# Tuning a minibinder against an ArnR1-like winged helix domain

The target is an ArnR1-like winged helix-turn-helix domain-containing protein.

Target sequence: MVILFDQFNLPDDIYKVIFATEQQEIVGKLLIQFIKDNGGEIGKTAMSPISYNKRQFYDRILTPMKSMGLVDYDLYKKTYKISDKFNRLMIRIGLMWLREIR

Starting minibinder: SMTLRELAEEFKNAPFEDAVDVLDRFRELLIEKLGERYRRQIESRFSYLRDMLVEQGKRDLVVEFLEEAAEIVEQ

Predicted complex (target, then binder):
Amino acid sequence: MVILFDQFNLPDDIYKVIFATEQQEIVGKLLIQFIKDNGGEIGKTAMSPISYNKRQFYDRILTPMKSMGLVDYDLYKKTYKISDKFNRLMIRIGLMWLREIR
Amino acid sequence: SMTLRELAEEFKNAPFEDAVDVLDRFRELLIEKLGERYRRQIESRFSYLRDMLVEQGKRDLVVEFLEEAAEIVEQ
């Protein structure tokens, strides 16, 4: 699936482009914040504070983010981390915002 | 007297222990040029850039942002 930013009013954040519902968007933001708060990595068991049940979390949040390459799993460390693709999307959205307001 | 382009170059060449200070100075100059009404949004984005630098070690991505931002704003 190709995401076309130019066909929408530029969103305030990437999560509205990725997720189908506001609830999924909120949980995705929480996932990213937990990874950032834990030095860029988080183990599977550390995700239990996120308010989805375990199956819904994997199916609705983690799997889509992994399939889009936004979150990576390190098999050796058994942790999830923020990907370079996610970082580049955040940079690109920030630059588009600067072009808009300048 | 200092430009965003000059701060981006200083950041690119700064030793690791100075890089965060240069990033903070870039943020404040950017706010000065764009206006105080954008402070919250700019600070939010620079908080993420700081995490990329400090927590993830992605200095090259931060350089990319600063260089492009300088080009956009200082046209």
């Amino acid at each position: 699936m190709v995401i076309l930013f130019d066909q929408f009013n530029l969103p305030d954040d990437i999560y509205k482009v990725i997720f189908a519902t506001e609830q999924q968007e909120i949980v995705g933001k929480l996932l990213i914040q937990f990874i950032k708060d834990n030095g860029g990595e988080i183990g599977k068991t550390a995700m239990s504070p996120i308010s989805y049940n375990k199956r819904q979390f994997y199916d609705r949040i983690l799997t889509p983010m992994k399939s889009m390459g936004l979150v990576d799993y390190d098999l050796y460390k058994k942790t999830y981390k923020i990907s370079d693709k996610f970082n580049r999307l955040m940079i690109r959205i920030g630059l588009m915002w600067l072009r808009e307001i300048r | 007297s200092m430009t965003l382009r000059e701060l981006a170059e200083e950041f690119k060449n700064a030793p690791f222990e100075d890089a965060v200070d240069v990033l903070d100075r870039f943020r404040e100059l950017l706010i000065e040029k764009l206006g105080e009404r954008y402070r919250r949004q700019i600070e939010s984005r620079f908080s993420y850039l700081r995490d990329m630098l400090v927590e993830q070690g992605k200095r090259d991505l931060v350089v990319e942002f600063l260089e492009e931002a300088a080009e956009i704003v200082e046209q």

Every structure here is a prediction, and every verdict on whether a change helps, hurts or preserves binding comes from computation rather than measurement.

## The binder's third and fourth helices

The first mutant makes two swaps in the binder, Y38->F and L61->G. Y38, on helix 3, rests against the target's W97 and I101, while L61, on helix 4, meets target residues N87, R88 and I91. By the model, the mutant is far less likely to bind, and it cannot be placed reliably on the target. Glycine removes a side chain and tends to loosen helices, making it the likelier culprit. The starting design remains the template, the best design so far and the basis for each new mutant.

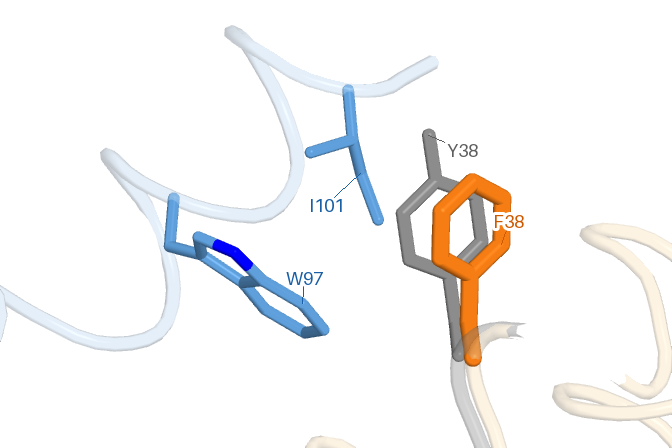
Y38->F overlaid on the template's pose near target W97 and I101, with the old side chain gray, the new one orange and target residues blue. These views use one predicted model apiece and draw its polar contacts as dashes; only those that persist from model to model count as bonds in the text.

Next come Y48->T and F65->M. The binder's Y48 touches target K36, F86 and M90 and hydrogen-bonds to N87, and its F65 covers target I91, G94, L95 and L98. The pair is computed to be strongly unfavorable, again with no trustworthy placement. Losing both rings probably removes too much nonpolar contact, though their shares cannot be separated.

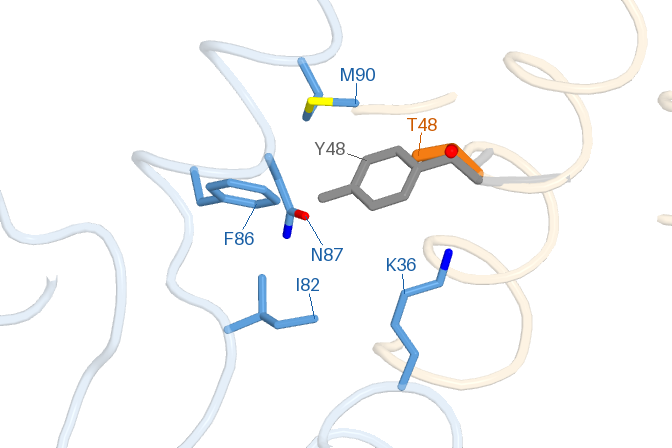
Y48->T overlaid on the template's pose beside target K36, F86, N87 and M90.

Y48->R changes the same tyrosine, alongside V73->S at a binder position with no lasting target contact. The model finds this mutant much less likely to bind. R48 keeps only the target's M90, and S73 stays out of contact. Arginine may be a poor match for the positive target K36 nearby.

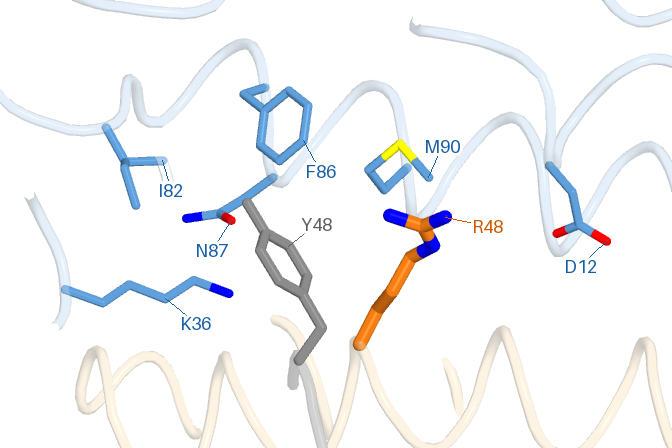
Y48->R among target D12, K36, F86, N87 and M90.

## The edge around the target's R99 and R102

L34->R and I72->R replace two nonpolar binder residues. L34 leans on the target's R102, and I72 nestles among L95, L98, R99 and R102. The combination is computed to be unfavorable. Both arginines hydrogen-bond to the target's backbone, but R34 lies close to target R102 and R72 to target R99. The binder's E68 also loses its salt bridge to R99. Repulsion between like charges plausibly outweighs the new bonds.

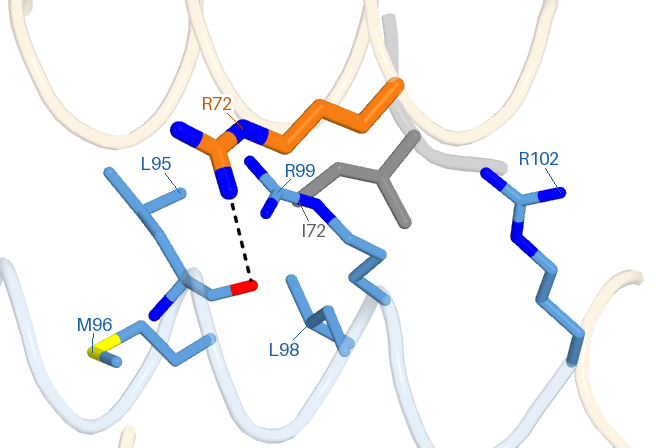
I72->R beside target L95, L98, R99 and R102.

Another mutant puts a negative charge at that isoleucine, I72->D, together with Q41->N. The binder's Q41 touches and hydrogen-bonds to the target's W97. This mutant is less likely to bind, by the model. D72 forms a salt bridge with target R99 but gives up L95, L98 and R102, while N41 touches W97 without the hydrogen bond. An exposed salt bridge seems poor payment for lost nonpolar contact.

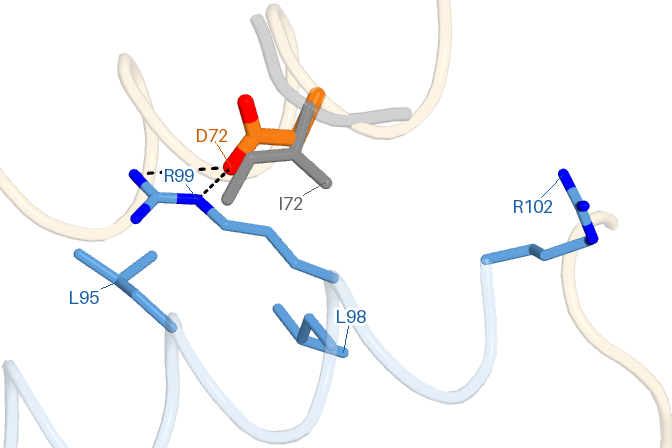
I72->D with target L95, L98, R99 and R102.

## Around the target's M90 and W97

Y48->F and L61->F change the two binder residues that flank the target's N87, removing the tyrosine's hydroxyl and enlarging the leucine. The computed effect is roughly neutral, and the template stays. F48 still touches target K36, F86 and M90, while F61 keeps the leucine's partners and adds D84. The tyrosine's hydrogen bond to N87 appears dispensable, unless F61 is compensating.

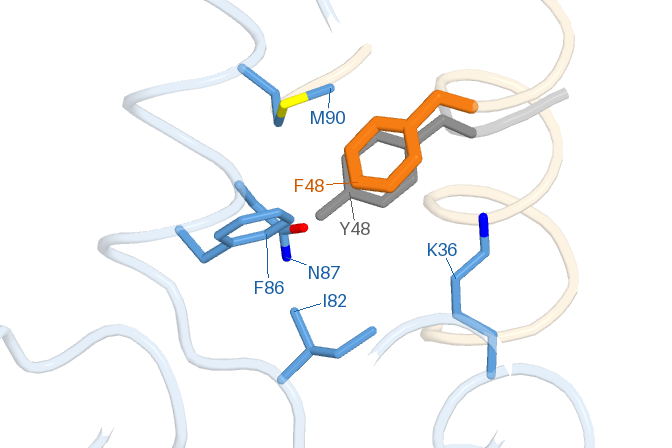
Y48->F next to target K36, F86, N87 and M90.

R45->Y and Y48->E sit one turn apart on the binder. R45 lies across the target's G94 and W97, and Y48 across the patch from K36 to M90. By the model, the mutant is more likely to bind, and it becomes the template. Y45 reaches target L10, I14, M90 and G94 and hydrogen-bonds to the backbone of M90. E48 touches target P11 and M90 and forms a salt bridge with K36. The binder's Q41 loses its hydrogen bond to W97. A ring in a nonpolar hollow and an acid near a lysine could both contribute.

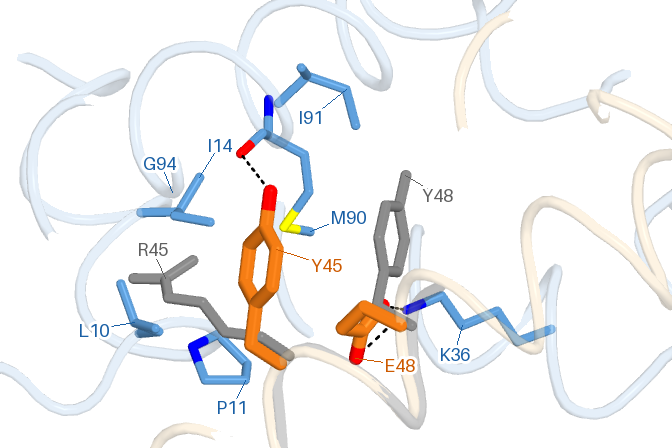
R45->Y and Y48->E with target L10, P11, I14, K36, M90 and G94.

Q41->N returns, now paired with I72->V. In this template, Q41 touches the target's W97 and hydrogen-bonds to the backbone of F8, and I72 still sits among target L95, L98, R99 and R102. The model sees about the same chance of binding, so neither swap is kept. N41 preserves both interactions, and V72 retains L98, R99 and R102. Since asparagine looks tolerable here, the earlier loss probably came from D72.

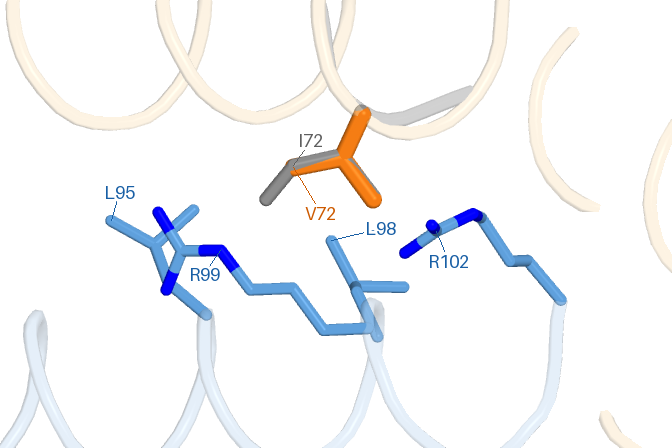
I72->V against target L95, L98, R99 and R102.

Y45->D replaces the binder's ring beside target I14 and M90, and S47->A changes a residue with no consistent target contact. Together they are computed to be unfavorable. D45 only grazes the target's G94 and W97, and A47 remains uninvolved. A short, charged side chain presumably cannot fill the hollow or reach the backbone of M90.

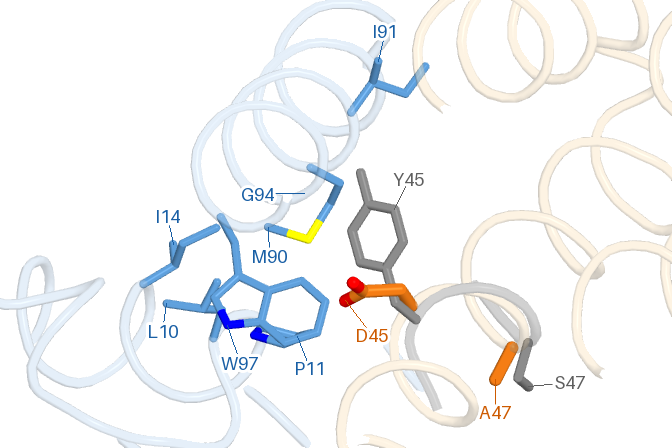
Y45->D and S47->A near target L10, I14, M90, G94 and W97.

## The end of helix 3 and the target's K36

Q56->W comes with Q75->N. The binder's Q56 touches target I82 and hydrogen-bonds to N87, while its terminal Q75 only brushes target R102. This pair is computed to be favorable and is carried forward in the new template. W56 spreads over the target's I32, I35, K36 and I82, whereas N75 makes no lasting contact. Nearby, the binder's E48 trades its K36 salt bridge for a hydrogen bond to target Y15, and its E55 settles against K36. Covering the isoleucines with a large ring is the likeliest source of the gain.

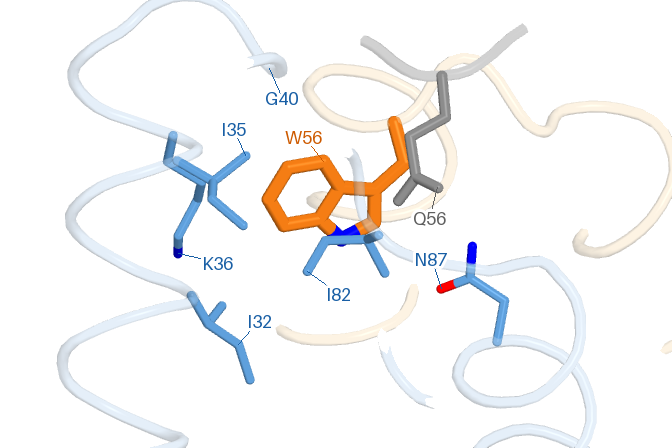
Q56->W with target I32, I35, K36, I82 and N87.

E55->Q neutralizes the binder residue resting on target K36, and F65->Y adds a hydroxyl to the ring over target I91, G94, L95 and L98. The model rates this mutant less likely to bind. Q55 only skims K36, and the binder's W56 loses target I32, although E48 regains its salt bridge. Y65 keeps the same neighbors. The cost could lie in looser packing near K36, a hydroxyl in nonpolar surroundings, or both.

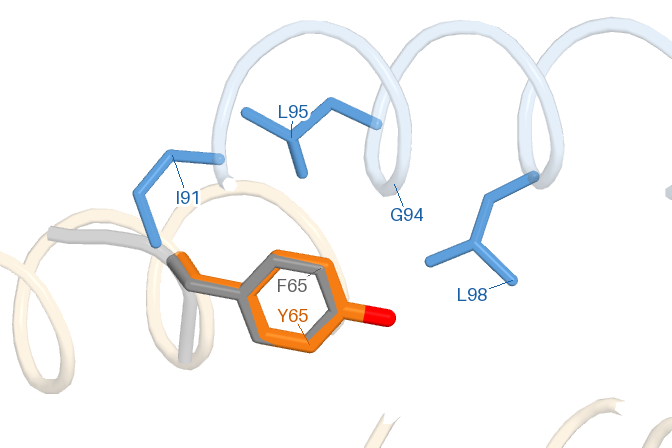
F65->Y over target I91, G94, L95 and L98.

E48->F removes the binder's hydrogen bond to target Y15, while W56->Q restores glutamine where the tryptophan covers target I32, I35, K36 and I82. The computed effect is unfavorable. F48 touches the target's I14 and M90, and Q56 returns to I82 and N87, leaving I32 and I35 behind. This fits a useful role for tryptophan, though losing E48 may matter too.

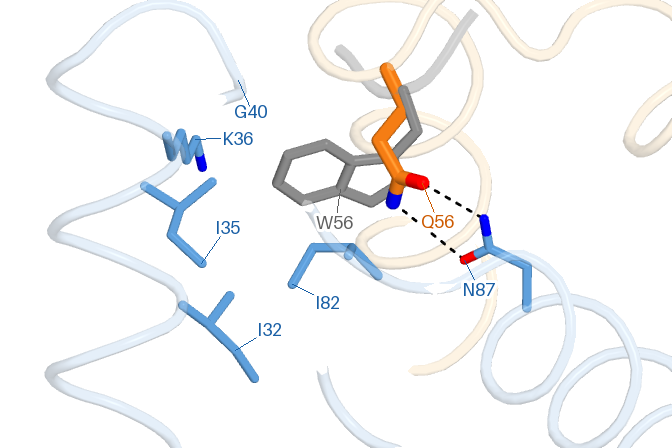
W56->Q beside target I32, I35, K36, I82 and N87.

## The target's W97 and I101 and the interface rim

Y38->V shrinks the binder residue on target W97 and I101, and S44->L enlarges one that scarcely reaches target D12. The mutant is about as likely to bind as the template, by the model, and is set aside. V38 holds both partners, while L44 remains marginal. Position 38 apparently does not need a ring.

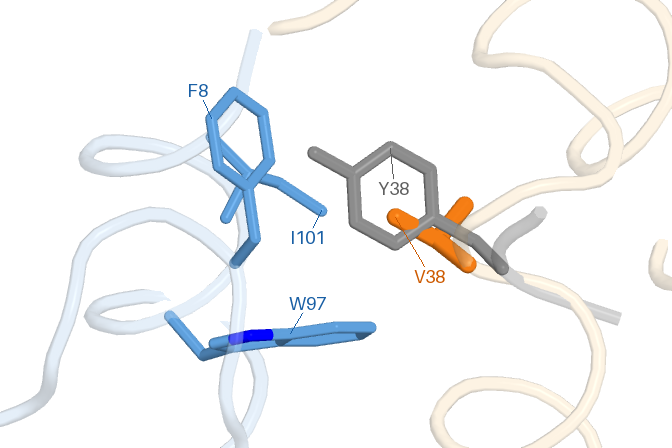
Y38->V with target F8, W97 and I101.

Y38->W enlarges that same tyrosine, and K58->R changes a binder loop residue that forms a salt bridge with target D84. These swaps are computed to be about neutral, leaving the template unchanged. W38 still meets target W97 and I101. R58 keeps the bridge but lies near the target's positive R88. The extra bulk seems to buy little.

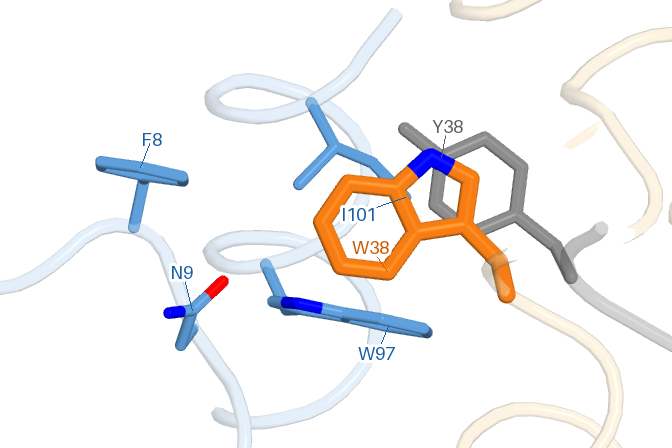
Y38->W with target F8, N9, W97 and I101.

L34->E puts an acid where the binder's leucine touches target R102, and Y45->H puts a smaller, more polar ring where tyrosine meets target I14, M90 and G94. By the model, binding becomes far less likely. E34 gains a salt bridge with R102, but H45 keeps only G94, and the binder's E48 loses target Y15. As with aspartate at 45, an underfilled hollow is a plausible cause, though E34 may share the blame.

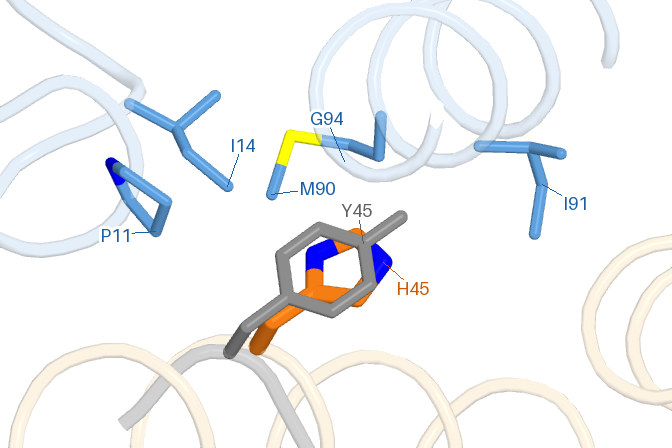
Y45->H near target P11, I14, M90, I91 and G94.

Y38->M changes the binder's contact with target W97 and I101, alongside E68->L. The binder's E68 touches target L95 and forms a salt bridge with R99. The pair is computed to be highly unfavorable, and the model finds no dependable way to seat the mutant. Because position 38 accepts valine and tryptophan, suspicion falls on losing E68, but no contacts are available to confirm this.

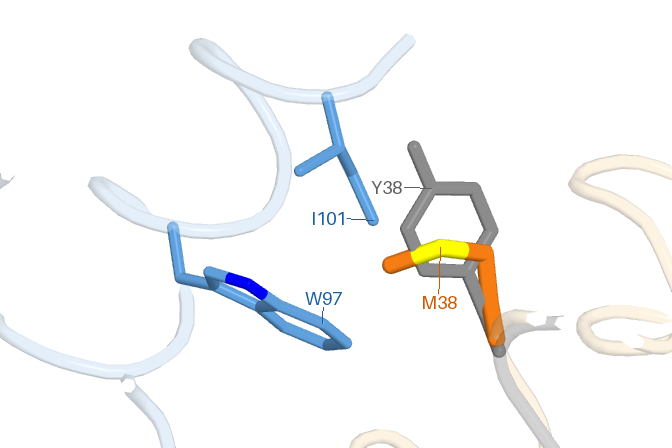
Y38->M overlaid on the template's pose beside target W97 and I101.

## What this target wants

The best design carries R45->Y, Y48->E, Q56->W and Q75->N. By the model, it is far more likely to bind than the starting design, and its interface is predicted with confidence.

Final minibinder: SMTLRELAEEFKNAPFEDAVDVLDRFRELLIEKLGERYRRQIESYFSELRDMLVEWGKRDLVVEFLEEAAEIVEN

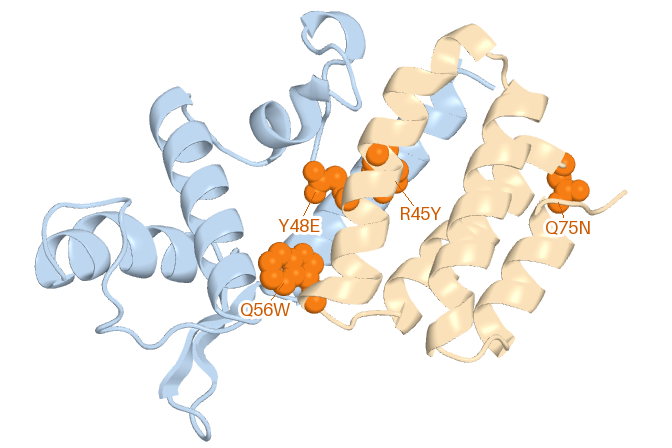
The final complex, with the target pale blue, the binder pale orange and side chains that differ from the start shown as orange spheres.

The predictions favor large rings on the target's nonpolar patches: tyrosine at binder position 45 for target I14, M90 and G94, tryptophan at 56 for I32, I35 and I82, and phenylalanine at 65 for the stretch from I91 to L98. Binder position 72 suits isoleucine or valine, 61 takes leucine or phenylalanine, and 38 accepts valine, tyrosine or tryptophan against target W97 and I101.

Around this core, the favored design places acids beside polar and positive target residues: the binder's E48 by Y15, D51 and E55 by K36, E64 by R88 and E68 by R99. A positive residue at binder position 58 pairs with target D84.

The predictions argue against charges replacing the nonpolar residues at binder positions 34 and 72, even when a salt bridge forms. They also disfavor aspartate or histidine at 45, arginine or threonine at 48, glycine at 61, methionine or tyrosine at 65 and leucine at 68. Every swap was made as part of a pair, so these preferences for individual positions remain inferences.